The starting design is an 85-residue minibinder that lays its first helix and a long loop against 6-carboxy-5,6,7,8-tetrahydropterin synthase from Verrucomicrobiota. All structures and binding effects described here are computed predictions, and nothing has been measured.

Target sequence: MFTVTKEFRFEAAHALPHLPEGHKCRRLHGHSYKFRVEVDGELDERGFVIDYAEISAEVNPIVDYLDHKNLNDLFDFHTSAENLAKWIFDELSKTLAVSRIVLFETANTSVIYPAR

Starting binder sequence: GRELSANEALTEILAAGSRIYRLYRRNGSPRLKKALEELKALEAEMEGEFYFDFENVQDFEDEDDEEELIRRNREYVRQYRRALQ

Backbone model:
């Protein structure tokens, strides 16, 4: 069993207006997001779990959809890192046997979906 | 080209702000410092309608040309101000 990984980035803006009065995240702000796509599997006849180019082909449309956008325009859900990670996982799962998404909203904070 | 709405222009400004900050942190450029001062002045002018979260910016290497990044960001600020009128 191996895990193949590849990282992707996008910049986006959002607000979390449901948060309590005084919480700064109620106001519109930007993040440089990073996320890691993880694919678990065994080697095929080529010696790969999955080709990195195949991962990119499926992920790049998702990055293009999110990049330089106000996420509140794209989604009806609260755009927490948890909900974004789940959304990315669910979208990729339609076309890729993705095992986990790890989303970094900041340099030192991350969300893993699904949980191990 | 089509003029951006206020929301669209602000989204571009907020997306670019992190890159401007990262490049400034790496190279100390006076031009990037001035661009950041302009963004902070805009934040203050708008009385908390939005904010820049500079303390939490990822430490990426960016391939953007500094001069082009500043030029584009200033154009979005002009469009944002025009859209508010």
């Amino acid at each position: 069993m191996f895990t193949v990984t590849k990282e992707f980035r996008f910049e986006a803006a959002h607000a979390l207006p449901h948060l309590p009065e005084g919480h700064k995240c109620r106001r519109l702000h930007g993040h440089s997001y990073k996320f890691r796509v993880e694919v678990d599997g065994e080697l095929d006849e080529r010696g790969f779990v999955i080709d990195y180019a195949e991962i990119s082909a499926e992920v790049n449309p998702i990055v293009d959809y999110l990049d330089h956008k106000n996420l509140n325009d794209l989604f009806d859900f609260h755009t927490s890192a948890e909900n974004l990670a789940k959304w990315i996982f669910d979208e990729l799962s339609k076309t890729l046997a993705v095992s986990r998404i790890v989303l970094f909203e900041t340099a030192n904070t991350s969300v893993i979906y699904p949980a191990r | 080209g089509r003029e951006l709405s206020a929301n669209e222009a602000l989204t571009e400004i907020l997306a670019a702000g992190s890159r401007i900050y990262r490049l400034y942190r790496r190279n100390g450029s006076p031009r990037l410092k001035k661009a950041l001062e302009e963004l902070k002045a805009l934040e203050a002018e708008m009385e908390g309608e939005f904010y820049f979260d500079f303390e939490n910016v990822q430490d990426f290497e960016d391939e953007d040309d500094e001069e082009e990044l500043i030029r584009r960001n200033r154009e979005y600020v002009r469009q944002y101000r025009r859209a508010l009128q």

Along the binder's first helix, N7 hydrogen-bonds to target N70 and D73, while L10, T11, L14 and A15 cover a surface that includes target A13, L28, H29, H68 and K69. Binder R19 and R22 form salt bridges with target E11. In the loop, binder Y51 nestles against the target's K24 to H29 stretch, and binder Q58 and F60 reach the strands around target S32.

Trial 1 makes the mutations A15I, E49K and R74N. Binder A15 rests on target E11 and H68, loop residue E49 grazes target R27 and L28, and R74, in the third helix, has no lasting contact. Predicted affinity rises, so this becomes the running best and all three mutations carry forward. I15 keeps alanine's partners, while K49 only brushes the target and N74 stays clear. Target A13 now meets binder T11 instead of L14. Fuller packing by isoleucine is a plausible cause, but no mutation is tested alone.

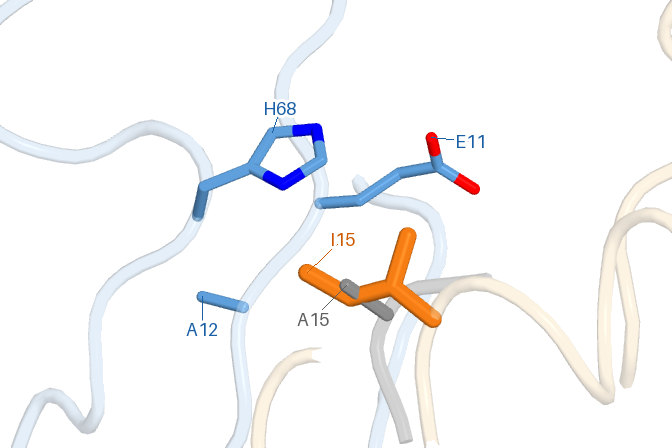
A15I beside target E11, A12 and H68, with the old side chain gray, the new one orange and target residues blue. The close-ups each come from a single predicted structure, whose polar contacts are dashed; the text counts only contacts that most of the models share.

Trial 2 applies T11I, R19W and D62M to the running best. Binder T11 touches target A13 and K69, while R19 and loop residue D62 form salt bridges with target E11 and R9, respectively. The combination is expected to hurt and is dropped. I11 touches target H68, K69 and N70 but not A13, and binder N7 loses its hydrogen bonds. W19 still hydrogen-bonds to target E11, but both salt bridges are gone. Either the lost charge pairs or the disturbance at N7 could be responsible.

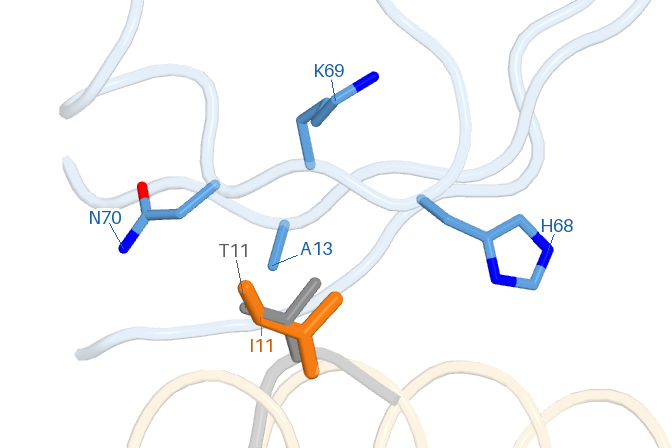
T11I with target A13, H68, K69 and N70.

Trial 3 combines E12I, Y51R and D62P. Binder E12 hydrogen-bonds to target H68, Y51 lies against target K24, C25, R27 and H29, and D62 pairs with target R9. Predicted affinity falls sharply. The binder can no longer be placed reliably, so there are no new contacts to interpret. An arginine beside the target's positive K24 and R27 is one suspect, though each mutation replaces a contacting residue.

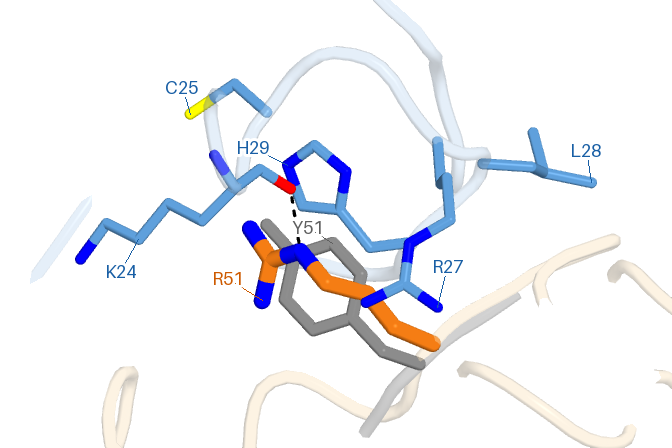
Y51R with target K24, C25, R27, L28 and H29.

Trial 4 tests Y51M alone. Besides its packing, the tyrosine hydrogen-bonds to target H29, and its backbone pairs with that of target L28. The mutation is predicted to destabilize the complex greatly. Methionine preserves the backbone bond and most neighbors but loses target C25 and the hydrogen bond to H29. A flexible chain probably cannot fill this site as a broad, rigid ring does.

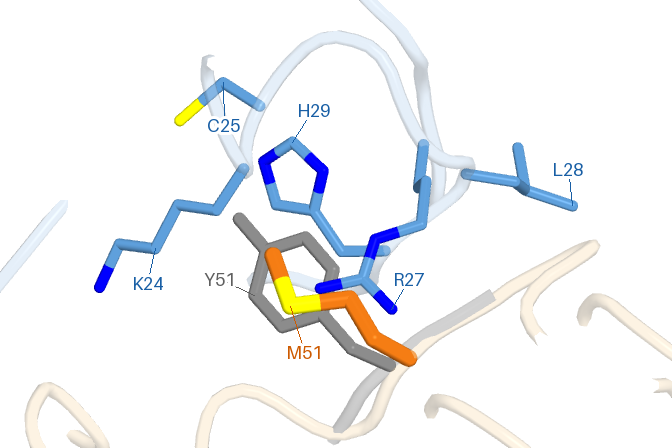
Y51M among target K24, C25, R27, L28 and H29.

Trial 5 introduces N7Q, L14Y and F60Y. Binder N7 bonds to target N70 and D73, L14 sits on target L28 and H29, and F60 covers target R9, S32 and K34. Together they are expected to hurt badly. No dependable arrangement of the complex emerges. All three side chains grow, so crowding is possible, but its location is unknown.

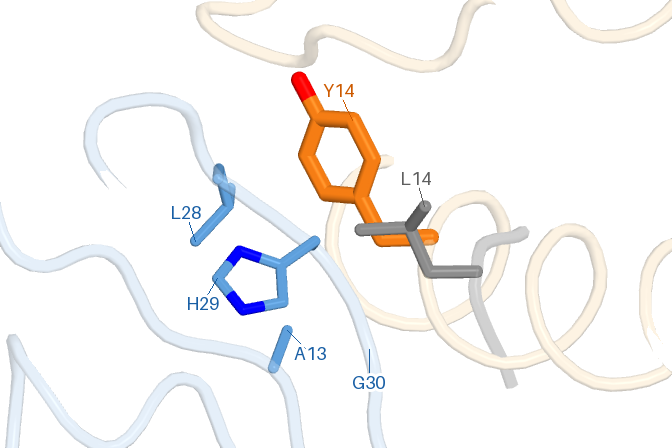
L14Y near target A13, L28, H29 and G30.

Trial 6 makes I15F, at the helix position that leans on target E11 and H68. Predicted affinity falls steeply. The ring adds contacts with target A12 and A13, yet binder T11 loses target A13 and binder N7 loses its hydrogen bonds. The bulky ring seems to disturb the seating of the helix, a reminder that extra contacts at one position can cost others nearby.

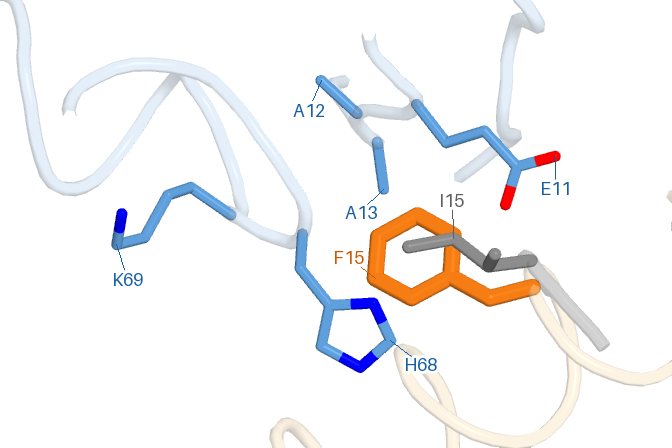
I15F with target E11, A12, A13, H68 and K69.

Trial 7 changes the loop with F50E, F60W and E61D. Binder F50 rests on target L28, F60 on target R9, S32 and K34, and E61 only skims target R9. A large destabilization of the complex is predicted. The binder's placement is too uncertain for contacts to explain it. Putting a charge against leucine and enlarging the ring at position 60 are both possible costs.

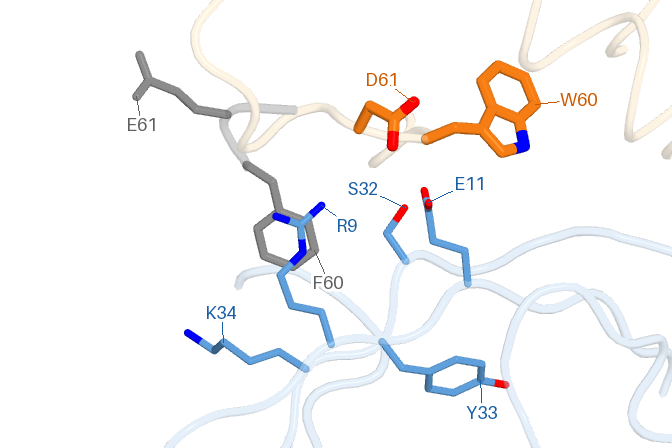
F60W and E61D, with the variant laid onto the earlier design's pose, near target R9, E11, S32, Y33 and K34.

Trial 8 brings together N7E, I15L and Q58P. Binder N7 bonds to target N70 and D73, I15 touches target E11 and H68, and Q58 hydrogen-bonds to the backbone of target S32 and F104. Predicted affinity falls a long way. The binder shifts, E7 sits near the likewise negative target D73, and binder T11 and E12 lose their packing. L15 adds target A12, while P58 touches only target S32. Charge repulsion is a reasonable guess, although the three effects cannot be separated here.

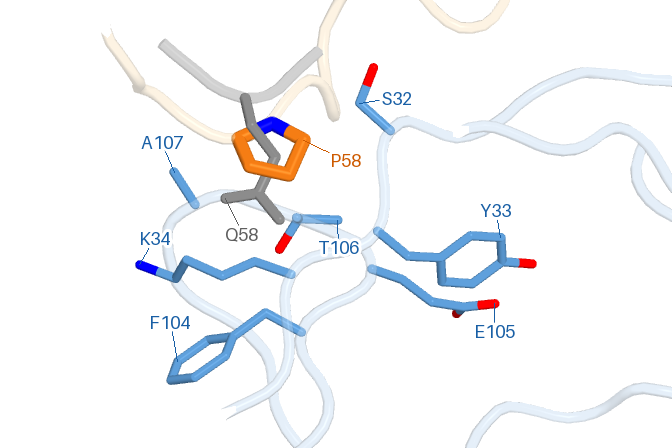
Q58P beside target S32 to K34 and F104 to A107.

Trial 9 makes only Q58M. Along with its bonds to the target backbone, this glutamine lies against target S32, T106 and A107. Predicted affinity is essentially unchanged, and the running best stays. Methionine gives up the hydrogen bonds and spreads over target K34 and F104 to A107. Either packing compensates or those bonds contribute little.

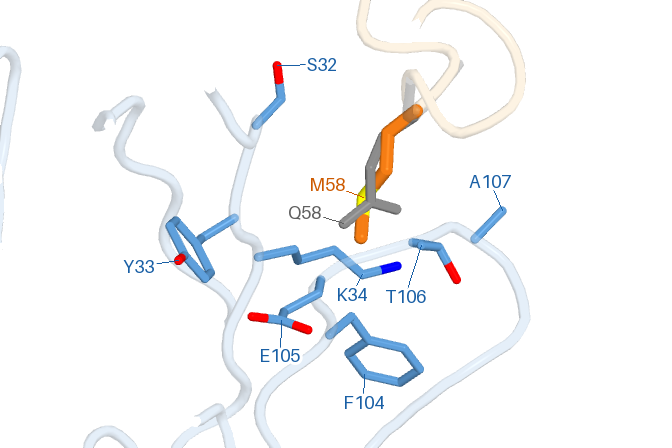
Q58M with target S32 to K34 and F104 to A107.

Trial 10 makes V57Q, at a loop residue with no persistent target contact. The mutation is expected to hurt severely. The complex cannot be modelled with confidence, and contacts do not explain why. Valine may help hold the loop in the shape that presents its neighbors to the target.

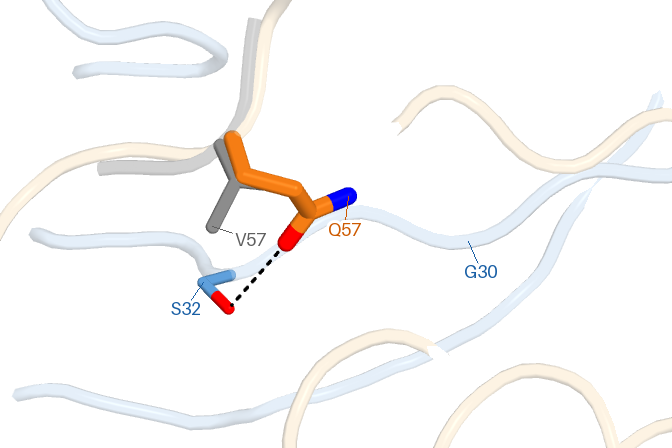
V57Q with target G30 and S32.

Trial 11 puts I15K where the binder's isoleucine meets target E11 and H68. It is predicted to destabilize the complex strongly. Lysine keeps both partners and even hydrogen-bonds to H68, but makes no salt bridge with E11. Taking a charged group partly out of water probably costs more than that bond repays.

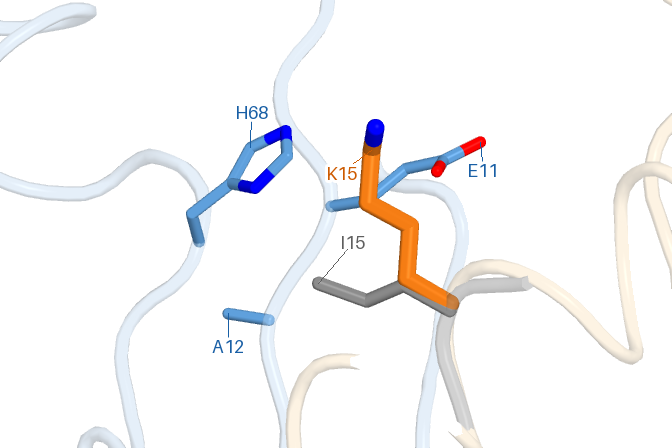
I15K beside target E11, A12 and H68.

Trial 12 tests T11F, replacing the helix threonine that touches target A13 and K69. Predicted affinity falls markedly. Phenylalanine also reaches target A12, H68 and N70, but binder N7 loses its bonds to target N70 and D73. As with I15F, a large ring appears to pry this end of the helix out of position.

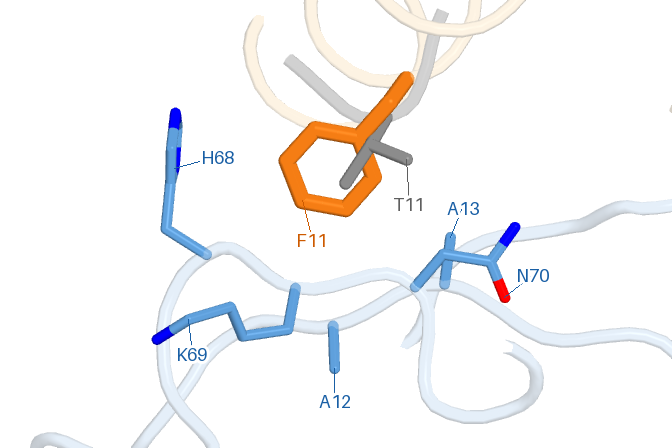
T11F among target A12, A13, H68, K69 and N70.

Trial 13 tests T11V at the same threonine, against target A13 and K69. This mutation is predicted to stabilize the complex and is carried forward in the new running best. Valine keeps both contacts and adds target H68 and N70, with binder N7 undisturbed. It is nearly threonine's shape, with a methyl replacing the hydroxyl, so it likely improves nonpolar packing without demanding more room.

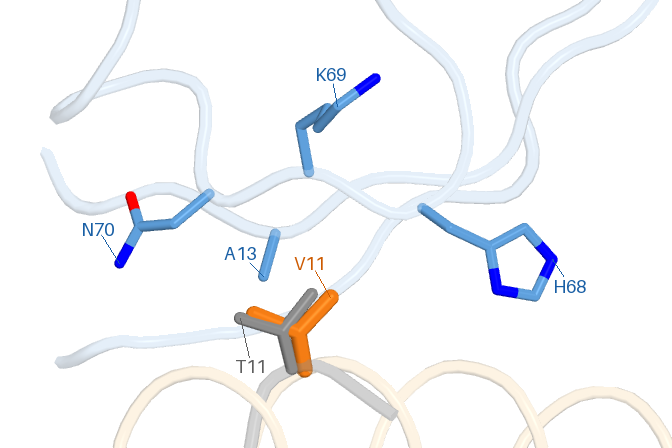
T11V among target A13, H68, K69 and N70.

Trial 14 applies V11I, N56D and Q58E. Binder V11 touches target A13, H68, K69 and N70, loop residue N56 touches target T106, and Q58 bonds to the backbone of target S32, F104 and T106. Predicted affinity falls. D56 stays on target T106, and E58 trades the backbone bonds for a salt bridge with target K34. I11 loses target A13, and binder N7 again loses its bonds. The echo of trial 2 suggests that isoleucine is already too large here, though neither trial isolates it.

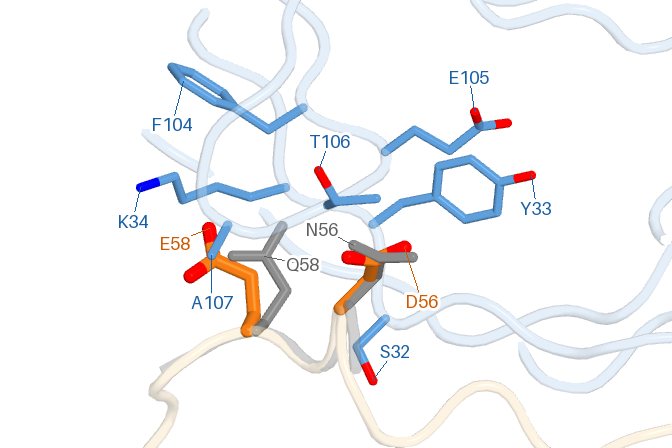
Q58E and N56D near target S32, K34, F104, T106 and A107.

Trial 15 makes Q58P alone, replacing the amide that bonds to the backbone of target S32, F104 and T106. It is expected neither to help nor to hurt appreciably, and is not kept. Proline simply rests against target S32 and A107, so glutamine's bonds look dispensable. The loss in trial 8 therefore more likely involves N7E or I15L, although that design still had T11.

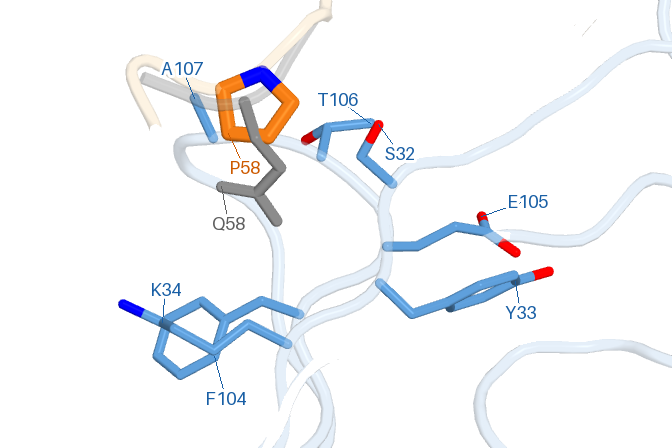
Q58P with target S32 to K34 and F104 to A107.

Trial 16 makes P30E in the binder's second helix, where proline has no regular contact with the target. Predicted affinity holds level, and proline is retained. Glutamate makes no steady contact either, which probably explains the indifference.

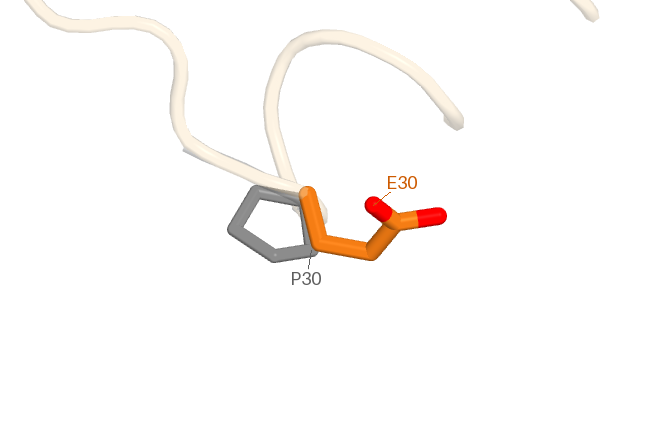
P30E, with no target residue close enough to be drawn.

Trial 17 combines S18N, F60M and D65E. Binder S18, in the first helix, grazes target S32, F60 covers target R9, S32 and K34, and loop residue D65 has no stable partner. The complex is predicted to be about as stable as before, so the running best stands. N18 hydrogen-bonds to the backbone of target G30, M60 keeps the ring's partners, and E65 stays free. Binder E61 gains a backbone bond to target R9, while Q58 loses its bond to target T106. Position 60 may not need a ring, unless gains and losses are cancelling.

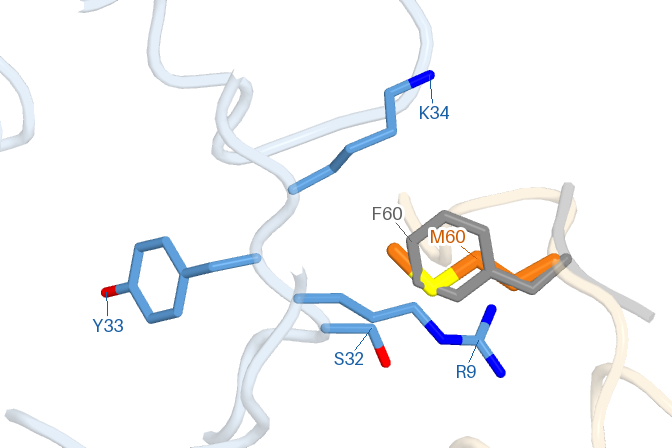
F60M against target R9, S32, Y33 and K34.

Trial 18 isolates S18N, at the serine that lightly touches target S32. Predicted affinity hardly moves, and the mutation is left out. The bond to the backbone of target G30 appears again, perhaps merely replacing bonds to water. This also makes it less likely that S18N masked a large cost of F60M.

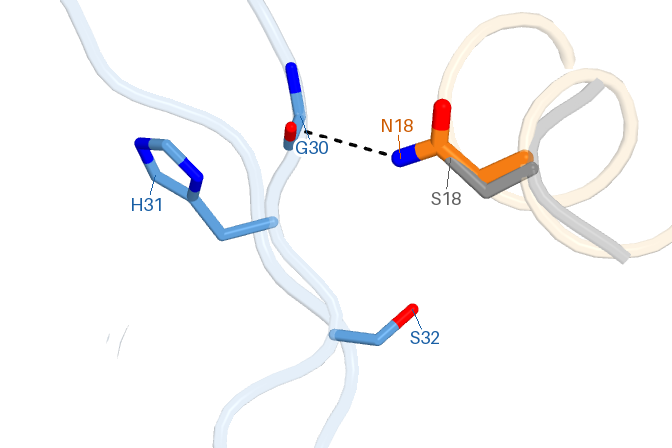
S18N near target G30, H31 and S32.

The best design overall comes from trial 13 and carries T11V, A15I, E49K and R74N. Its predicted affinity is far above that of the start, and its interface is modelled with confidence.

Final binder sequence: GRELSANEALVEILIAGSRIYRLYRRNGSPRLKKALEELKALEAEMEGKFYFDFENVQDFEDEDDEEELIRRNNEYVRQYRRALQ

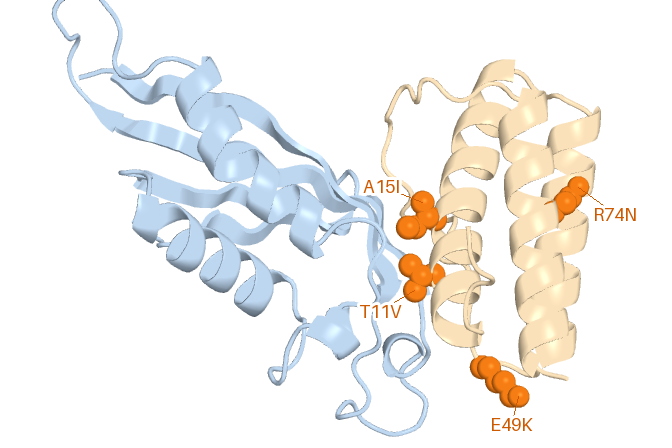
The whole final complex, with the target pale blue, the binder pale orange and the side chains that differ from the start as orange spheres.

For this target, the predictions favor a first helix with closely fitted nonpolar side chains: valine at binder position 11, against target A13, H68, K69 and N70, and isoleucine at 15, against target E11 and H68. Phenylalanine at either position, lysine at 15 and probably isoleucine at 11 are best avoided. The hydrogen bonds from binder N7 to target N70 and D73 are a useful sign that the helix is well seated. The favored design also keeps binder L10, L14 and F50 on target L28, and salt bridges from binder R19 and R22 to target E11, D53 to target K24, and D62 to target R9, though none of these is tested alone.

In the loop, the predictions favor tyrosine at 51, probably for its ring, since the final model lacks its hydrogen bond to target H29. They also favor keeping valine at 57 despite its lack of steady contact. Position 58 accepts glutamine, methionine or proline, and position 60 appears to accept methionine as well as phenylalanine. An added hydrogen bond is not in itself expected to help, and extra bulk is best avoided wherever it unseats the helix.